Biochemist: The target is a UPF0033 domain-containing protein from Moraxella: MFDTLTAEDKSTLNAHLTSKLEALNLPLNIVEVFYDARNLPCPMPLLKAKVTLRHVTDNQALYLIATDQNSQKDLVTYCNKNALIAHTWHSHDLTNETPIYHFIIIKPAN

The starting nanobody, numbered sequentially along its chain, is: EVQLVESGGGLVQAGGSLRLFCAASGFTFDDNDTSWLRQAPGKRREWVALINDRDNPTYADSVKDRFTISRDNAKNTVSLQMNSLKPEDTAIYFCARIRMKRLGDFYRVRFYWGQGTQVTVSS

Structural biologist: None of these binders has been made or tested, so all structures and binding effects are predictions.

Biochemist: In the first round, is binding gained or reduced with Y107G and V109A?

Structural biologist: Greatly reduced, the prediction says. In the parent's CDR3, Y107 hydrogen-bonds to target D3 and rests against L5 and F34, while V109 lies along target V31 to F34. Both also pair their backbones with the target's strand. The variant has no reliable pose, so I can only infer that losing bulk and adding a flexible glycine undermines that pairing.

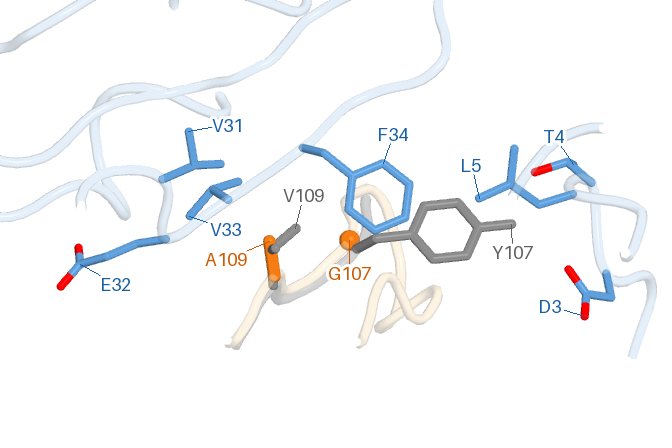
Y107G and V109A near target D3, L5 and V31 to F34, with old side chains gray, new ones orange and target residues blue. Here and below, any dashes link polar atoms that lie close in one sampled model; the text counts only contacts that most of the models share.

Biochemist: Tell me whether D33T with R102V raises binding.

Structural biologist: It doesn't; predicted binding is flat, and the parent stays. In CDR1, threonine trades aspartate's hydrogen bond to target N14 for bonds to S11. In CDR3, valine loses arginine's bond to the target's F2 backbone but still touches D3. The gains and losses may cancel.

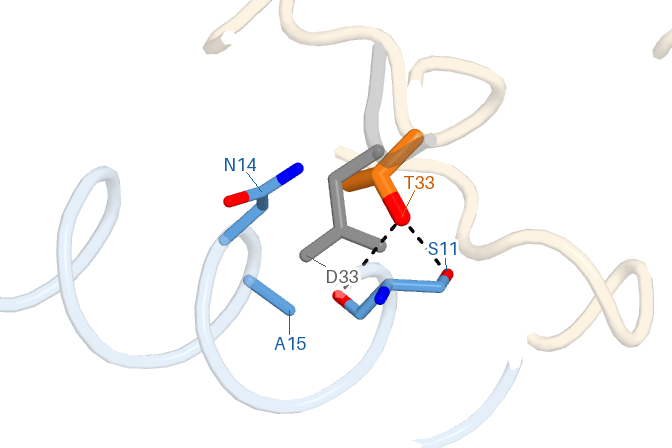
D33T near target S11, N14 and A15, with the old binder laid onto the new pose.

Biochemist: Summarise what R54L and L103H do to binding.

Structural biologist: Essentially unaltered binding is predicted. Leucine at CDR2 position 54 touches target A7 as arginine does, and neither residue at binder position 103 makes steady contact.

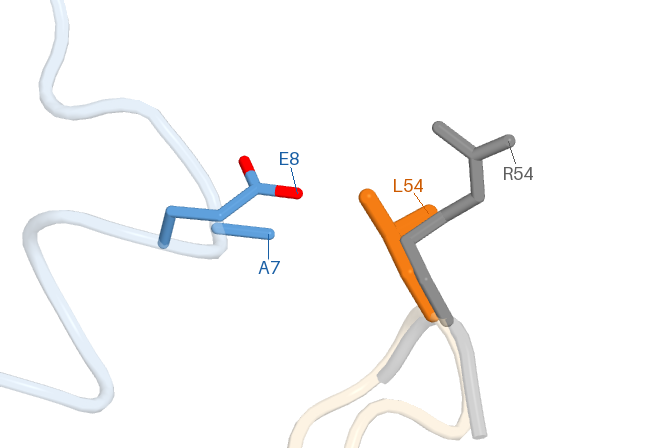
R54L beside target A7 and E8.

Biochemist: Is L103V with R108L an upgrade over the parent?

Structural biologist: No, it's modelled as a sideways move. Binder position 103 still has no lasting contact, and 108 goes from grazing target E32 to grazing E32 and V33. Neither side chain seems to contribute much.

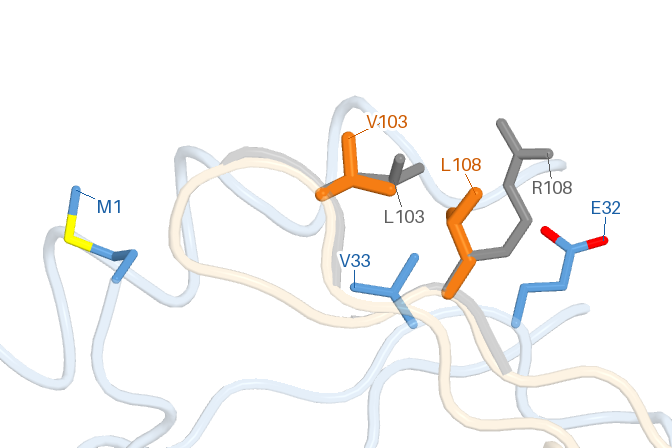
R108L and L103V with target M1, E32 and V33.

Biochemist: How's binding affected by F106T and V109Y?

Structural biologist: Negatively, by prediction. The parent's F106 spans target V33 on the strand and T52 and H55 on a helix; threonine touches V33 and Y35 but loses the helix. Tyrosine at 109 keeps the backbone pairing and gives up target V33, while reaching L17 and hydrogen-bonding to N14. Lost helix packing is a plausible cost, though either substitution could be responsible.

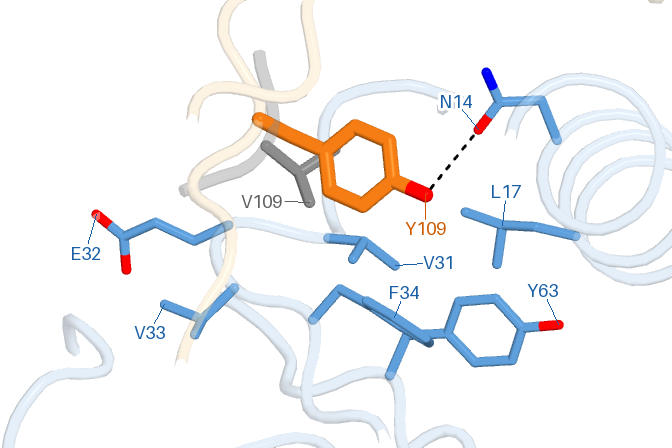
V109Y among target N14, L17, V31 to F34 and Y63.

Biochemist: If the parent acquires D33H and R102M, which way does binding move?

Structural biologist: Downward, the prediction suggests. Histidine sits against target K10 and S11 without aspartate's hydrogen bond to N14. Methionine lies along target M1 to D3 without arginine's bond to the F2 backbone. The added packing apparently doesn't repay those polar contacts.

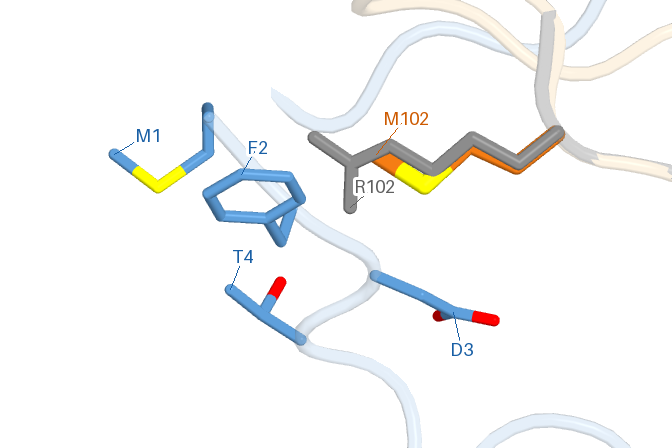
R102M beside target M1, F2, D3 and T4.

Biochemist: Is binding gained or reduced with Y107H and V109S?

Structural biologist: Predicted binding is sharply reduced, and no dependable pose emerges. The parent's tyrosine and valine both cover target F34, along with L5 and V31 respectively. Smaller, more polar side chains probably suit that hydrophobic surface poorly.

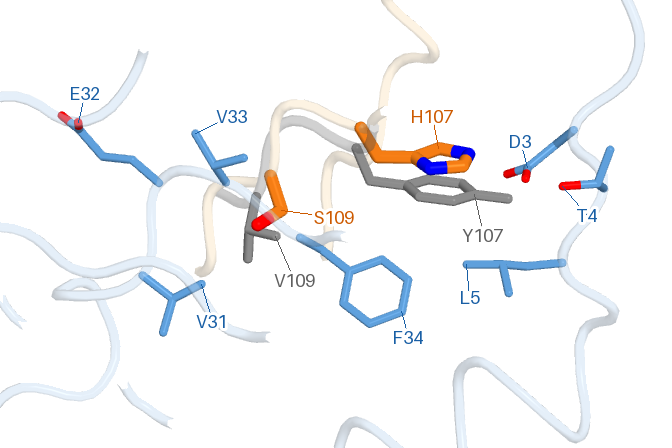
Y107H and V109S near target D3, L5 and V31 to F34.

Biochemist: Does I98R with M100W raise binding?

Structural biologist: It does in the prediction, and this becomes the parent. In CDR3, I98 touches only target N14, whereas arginine hydrogen-bonds to N14, T18 and the L28 backbone and leans on L17. M100 touches only target F34, whereas tryptophan also meets L5, K10, L13, N14 and Y63. The broad ring appears to fill the space between helix and strand, while the long arginine reaches polar partners. This round can't divide the credit.

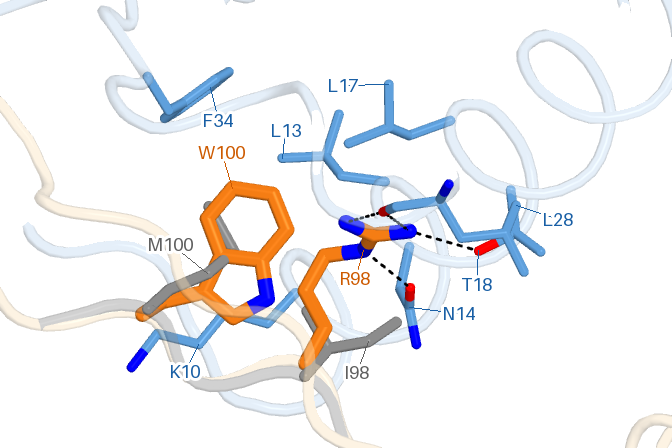
M100W and I98R among target K10, L13, N14, L17, T18, L28 and F34.

Biochemist: Sum up the effect of R54Y and R108Q.

Structural biologist: Computed binding is about the same, so neither is kept. Binder position 54 loses a faint contact with target E8, and 108 still only brushes target E32. Both look peripheral.

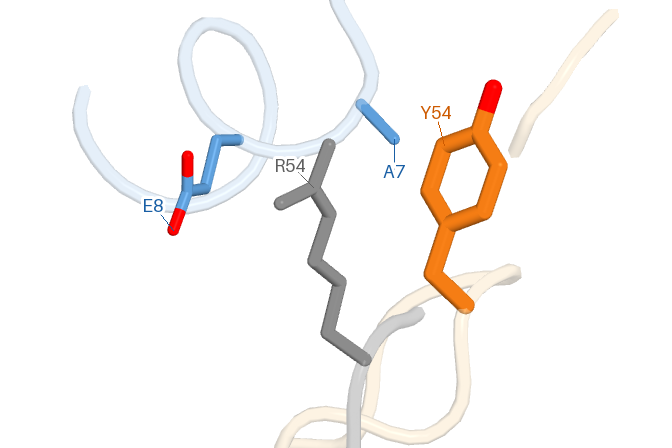
R54Y with target A7 and E8.

Biochemist: Is R98I with F111V an upgrade?

Structural biologist: No, it's a predicted downgrade. Returning to isoleucine removes the hydrogen bonds to target N14, T18 and L28, while valine at CDR3 position 111 still touches target L28 and N29. That points toward the lost arginine, although the missing phenyl ring may matter too.

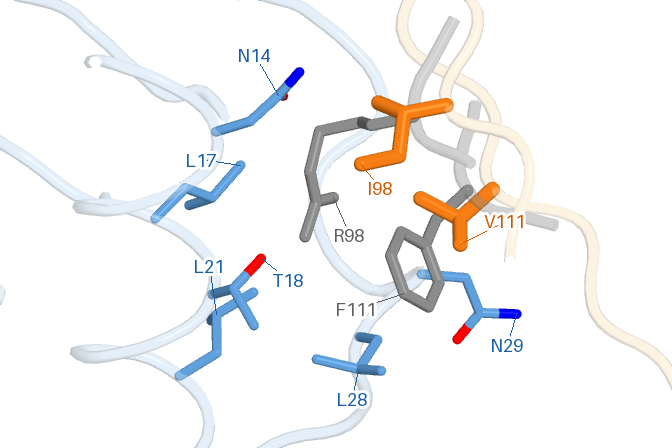
R98I and F111V near target N14, L17, T18, L28 and N29.

Biochemist: How's binding affected by R102F and F106I?

Structural biologist: It isn't, really, as modelled, and the parent stands. Phenylalanine at 102 exchanges hydrogen bonds to target F2 and T4 for packing against F2 and D3. Isoleucine at 106 retains target V33, T52 and H55 and adds Y35. Unlike threonine, it still bridges strand and helix, which may be why it's tolerated.

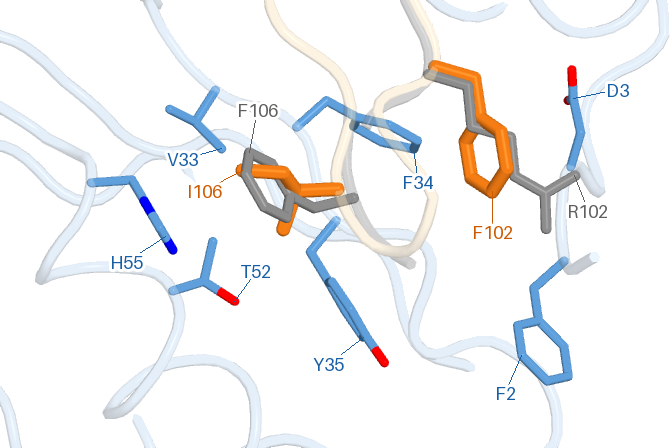
F106I and R102F with target F2, D3, V33, Y35, T52 and H55.

Biochemist: Suppose the parent takes on D105M and F111I. Where does binding go?

Structural biologist: Probably nowhere; the prediction stays flat. In CDR3, methionine gives up aspartate's salt bridge to target K48 but lies against Y35, K48 and V51, perhaps in compensation. Isoleucine at 111 keeps contact with target L28 and N29. Neither is carried forward.

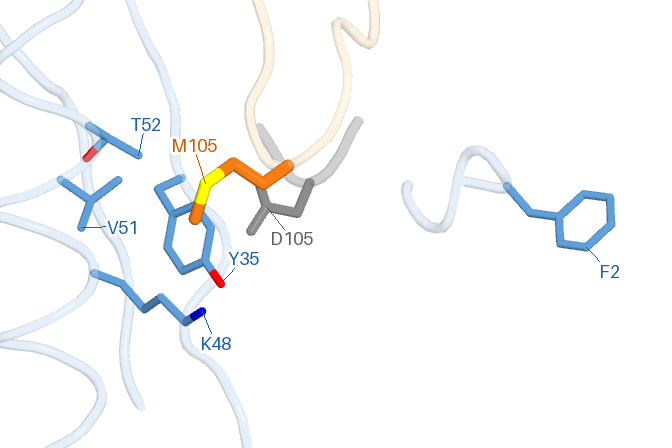
D105M near target F2, Y35, K48, V51 and T52.

Biochemist: Do D105L and V109R gain binding or reduce it?

Structural biologist: They reduce predicted binding severely, leaving no trustworthy pose to inspect. Leucine can't form the salt bridge to target K48, but neither can the tolerated methionine. I therefore suspect the arginine, which puts a long, charged chain where valine fits against target V31, V33 and F34.

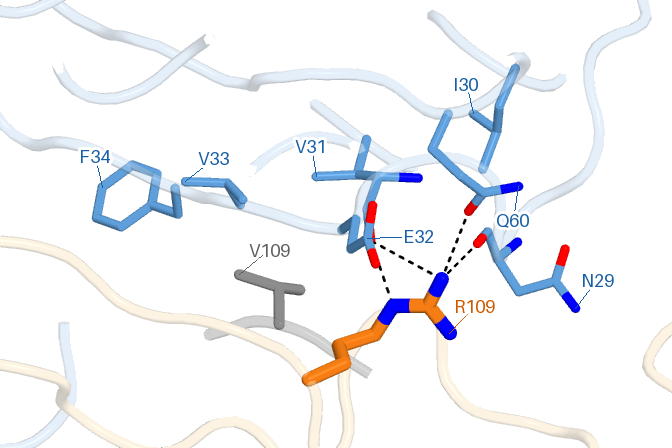
V109R with target N29 to F34 and Q60.

Biochemist: Say whether F106I with V109K raises binding.

Structural biologist: It doesn't; computed binding falls a long way, and the binder's placement is uncertain. F106I keeps its contacts with target V33, T52 and H55 when paired with R102F, so lysine is the likelier cause. Burying a charge against the target's strand in place of valine is presumably costly.

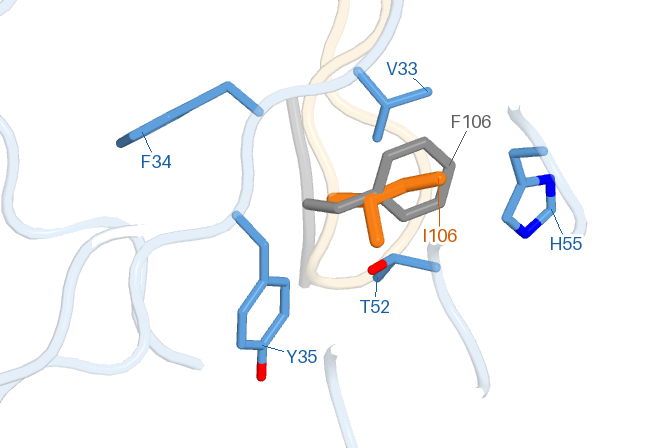
F106I among target V33, F34, Y35, T52 and H55.

Biochemist: What's the consequence of R98I and F111E, in brief?

Structural biologist: Reduced binding is expected. Isoleucine again forfeits arginine's hydrogen bonds to target N14, T18 and L28. Glutamate only skims target L28 and N29, where phenylalanine packs, and a carboxylate is a poor partner for leucine. Both losses may contribute.

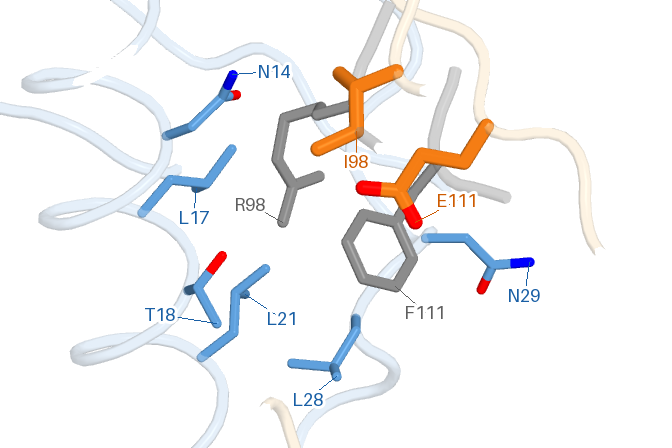
R98I and F111E near target N14, L17, T18, L28 and N29.

Biochemist: Is T58L with F106Y an upgrade over the parent?

Structural biologist: Yes, it's a predicted upgrade, and it becomes the parent. Tyrosine preserves the ring's contacts with target V33, T52 and H55 and adds a hydrogen bond to H55. CDR2 position 58 goes from no steady contact to lightly touching target S11 and A15. Elsewhere, the binder's framework R45 gains a salt bridge to target E22. The new hydroxyl is an attractive explanation, but no variant isolates it.

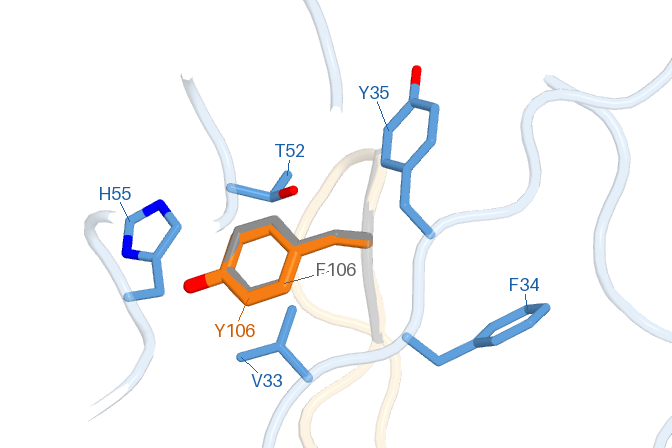
F106Y among target V33, F34, Y35, T52 and H55.

Biochemist: How do R54Y and R102P affect binding?

Structural biologist: Negatively, in the prediction. Tyrosine replaces a glancing contact with target A7 by a hydrogen bond to E8, but proline loses arginine's bond to target T4 and scarcely reaches D3. The framework salt bridge to target E22 also disappears. Since R54Y is tolerated alongside R108Q, I suspect proline, which may constrain CDR3.

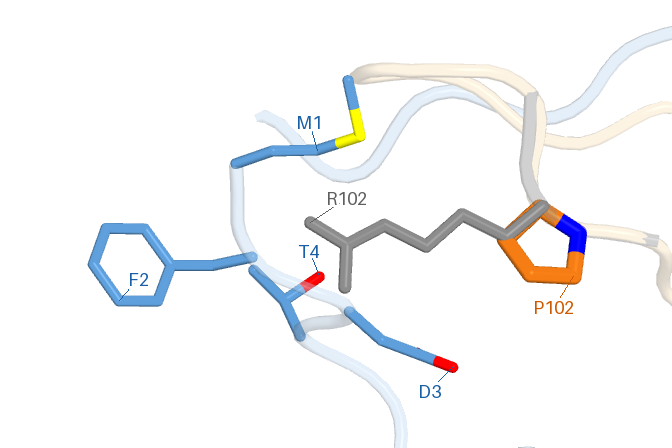
R102P beside target M1, F2, D3 and T4.

Biochemist: If the parent picks up R110L and F111I, which way does binding move?

Structural biologist: Downward, as modelled. Leucine loses arginine's slight contact with target E32, while isoleucine still meets L28 and N29. Binder R98 also loses its bond to target L28, and W100 its contact with target L5. F111I is tolerated alongside D105M in the earlier parent, so the contacts don't clearly explain this drop.

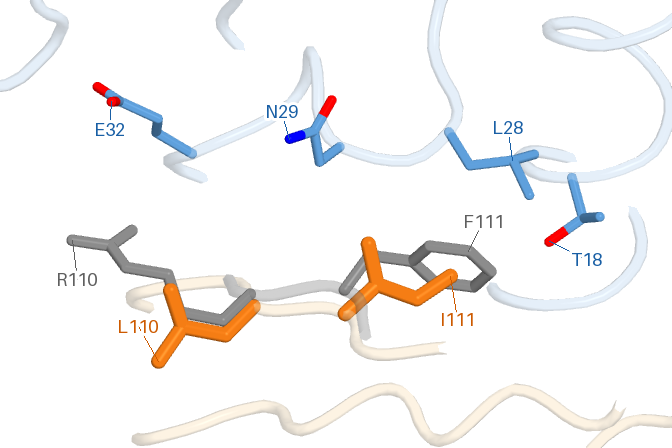
F111I and R110L with target T18, L28, N29 and E32.

Biochemist: Is binding gained or reduced with L58W and W100I?

Structural biologist: Heavily reduced, by prediction. Tryptophan at 58 settles against target S11, which leucine only brushes. But isoleucine at 100 merely grazes target K10, abandoning L5, L13, N14, F34 and Y63, and the framework salt bridge to target E22 goes too. Emptying the space between helix and strand seems the main cost, though L58W may share the blame.

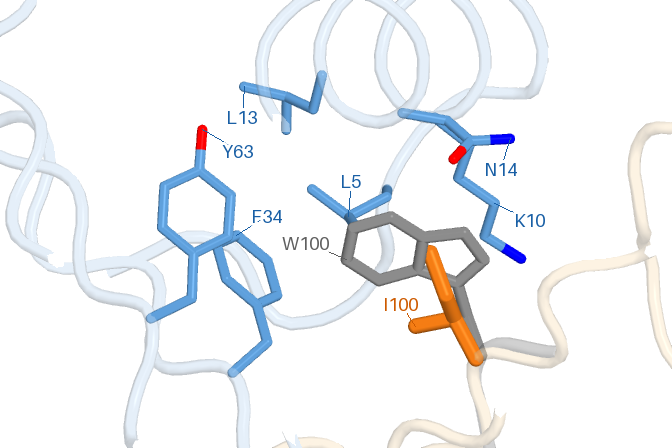
W100I among target L5, K10, L13, N14, F34 and Y63.

Biochemist: Which design comes out best overall?

Structural biologist: The one carrying T58L, I98R, M100W and F106Y. Its interface is modelled with confidence, and it is predicted to bind far better than the starting nanobody: EVQLVESGGGLVQAGGSLRLFCAASGFTFDDNDTSWLRQAPGKRREWVALINDRDNPLYADSVKDRFTISRDNAKNTVSLQMNSLKPEDTAIYFCARRRWKRLGDYYRVRFYWGQGTQVTVSS

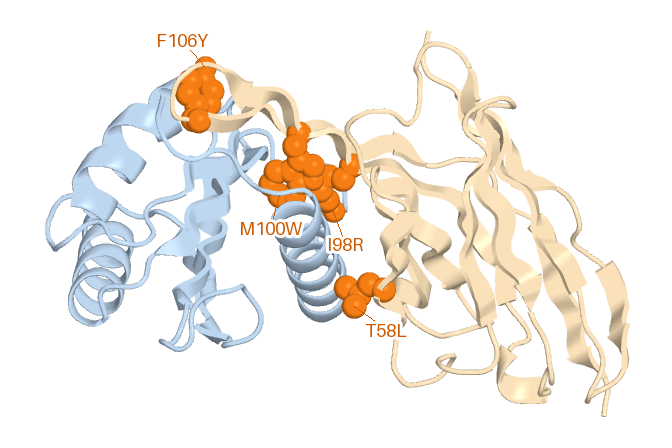
The whole final complex, with the target pale blue, the binder pale orange and side chains that differ from the start as orange spheres.

Biochemist: So what does this target want from a binder?

Structural biologist: The predictions favor an interface carried mainly by CDR3, though paired substitutions make each position's role an inference. They favor tryptophan at 100, between the target's helix and F34, and arginine at 98, hydrogen-bonding to target N14, T18 and L28. Position 106 suits a largely hydrophobic side chain that spans target V33, T52 and H55, with tyrosine offering an extra hydrogen bond. Binder Y107 and V109 are best kept for pairing with the target's strand and covering F34, and F111 is the safest choice against target L28.

Binder positions 54, 103 and 108 look permissive, 105 accepts methionine, and 102 accepts valine or phenylalanine. Leucine at 58 belongs to the best design, but its own contribution is unknown. The predictions argue against shrinking 107 and 109 together, placing a positive charge at 109, putting isoleucine at 98 or 100 and, more tentatively, using proline at 102 or glutamate at 111.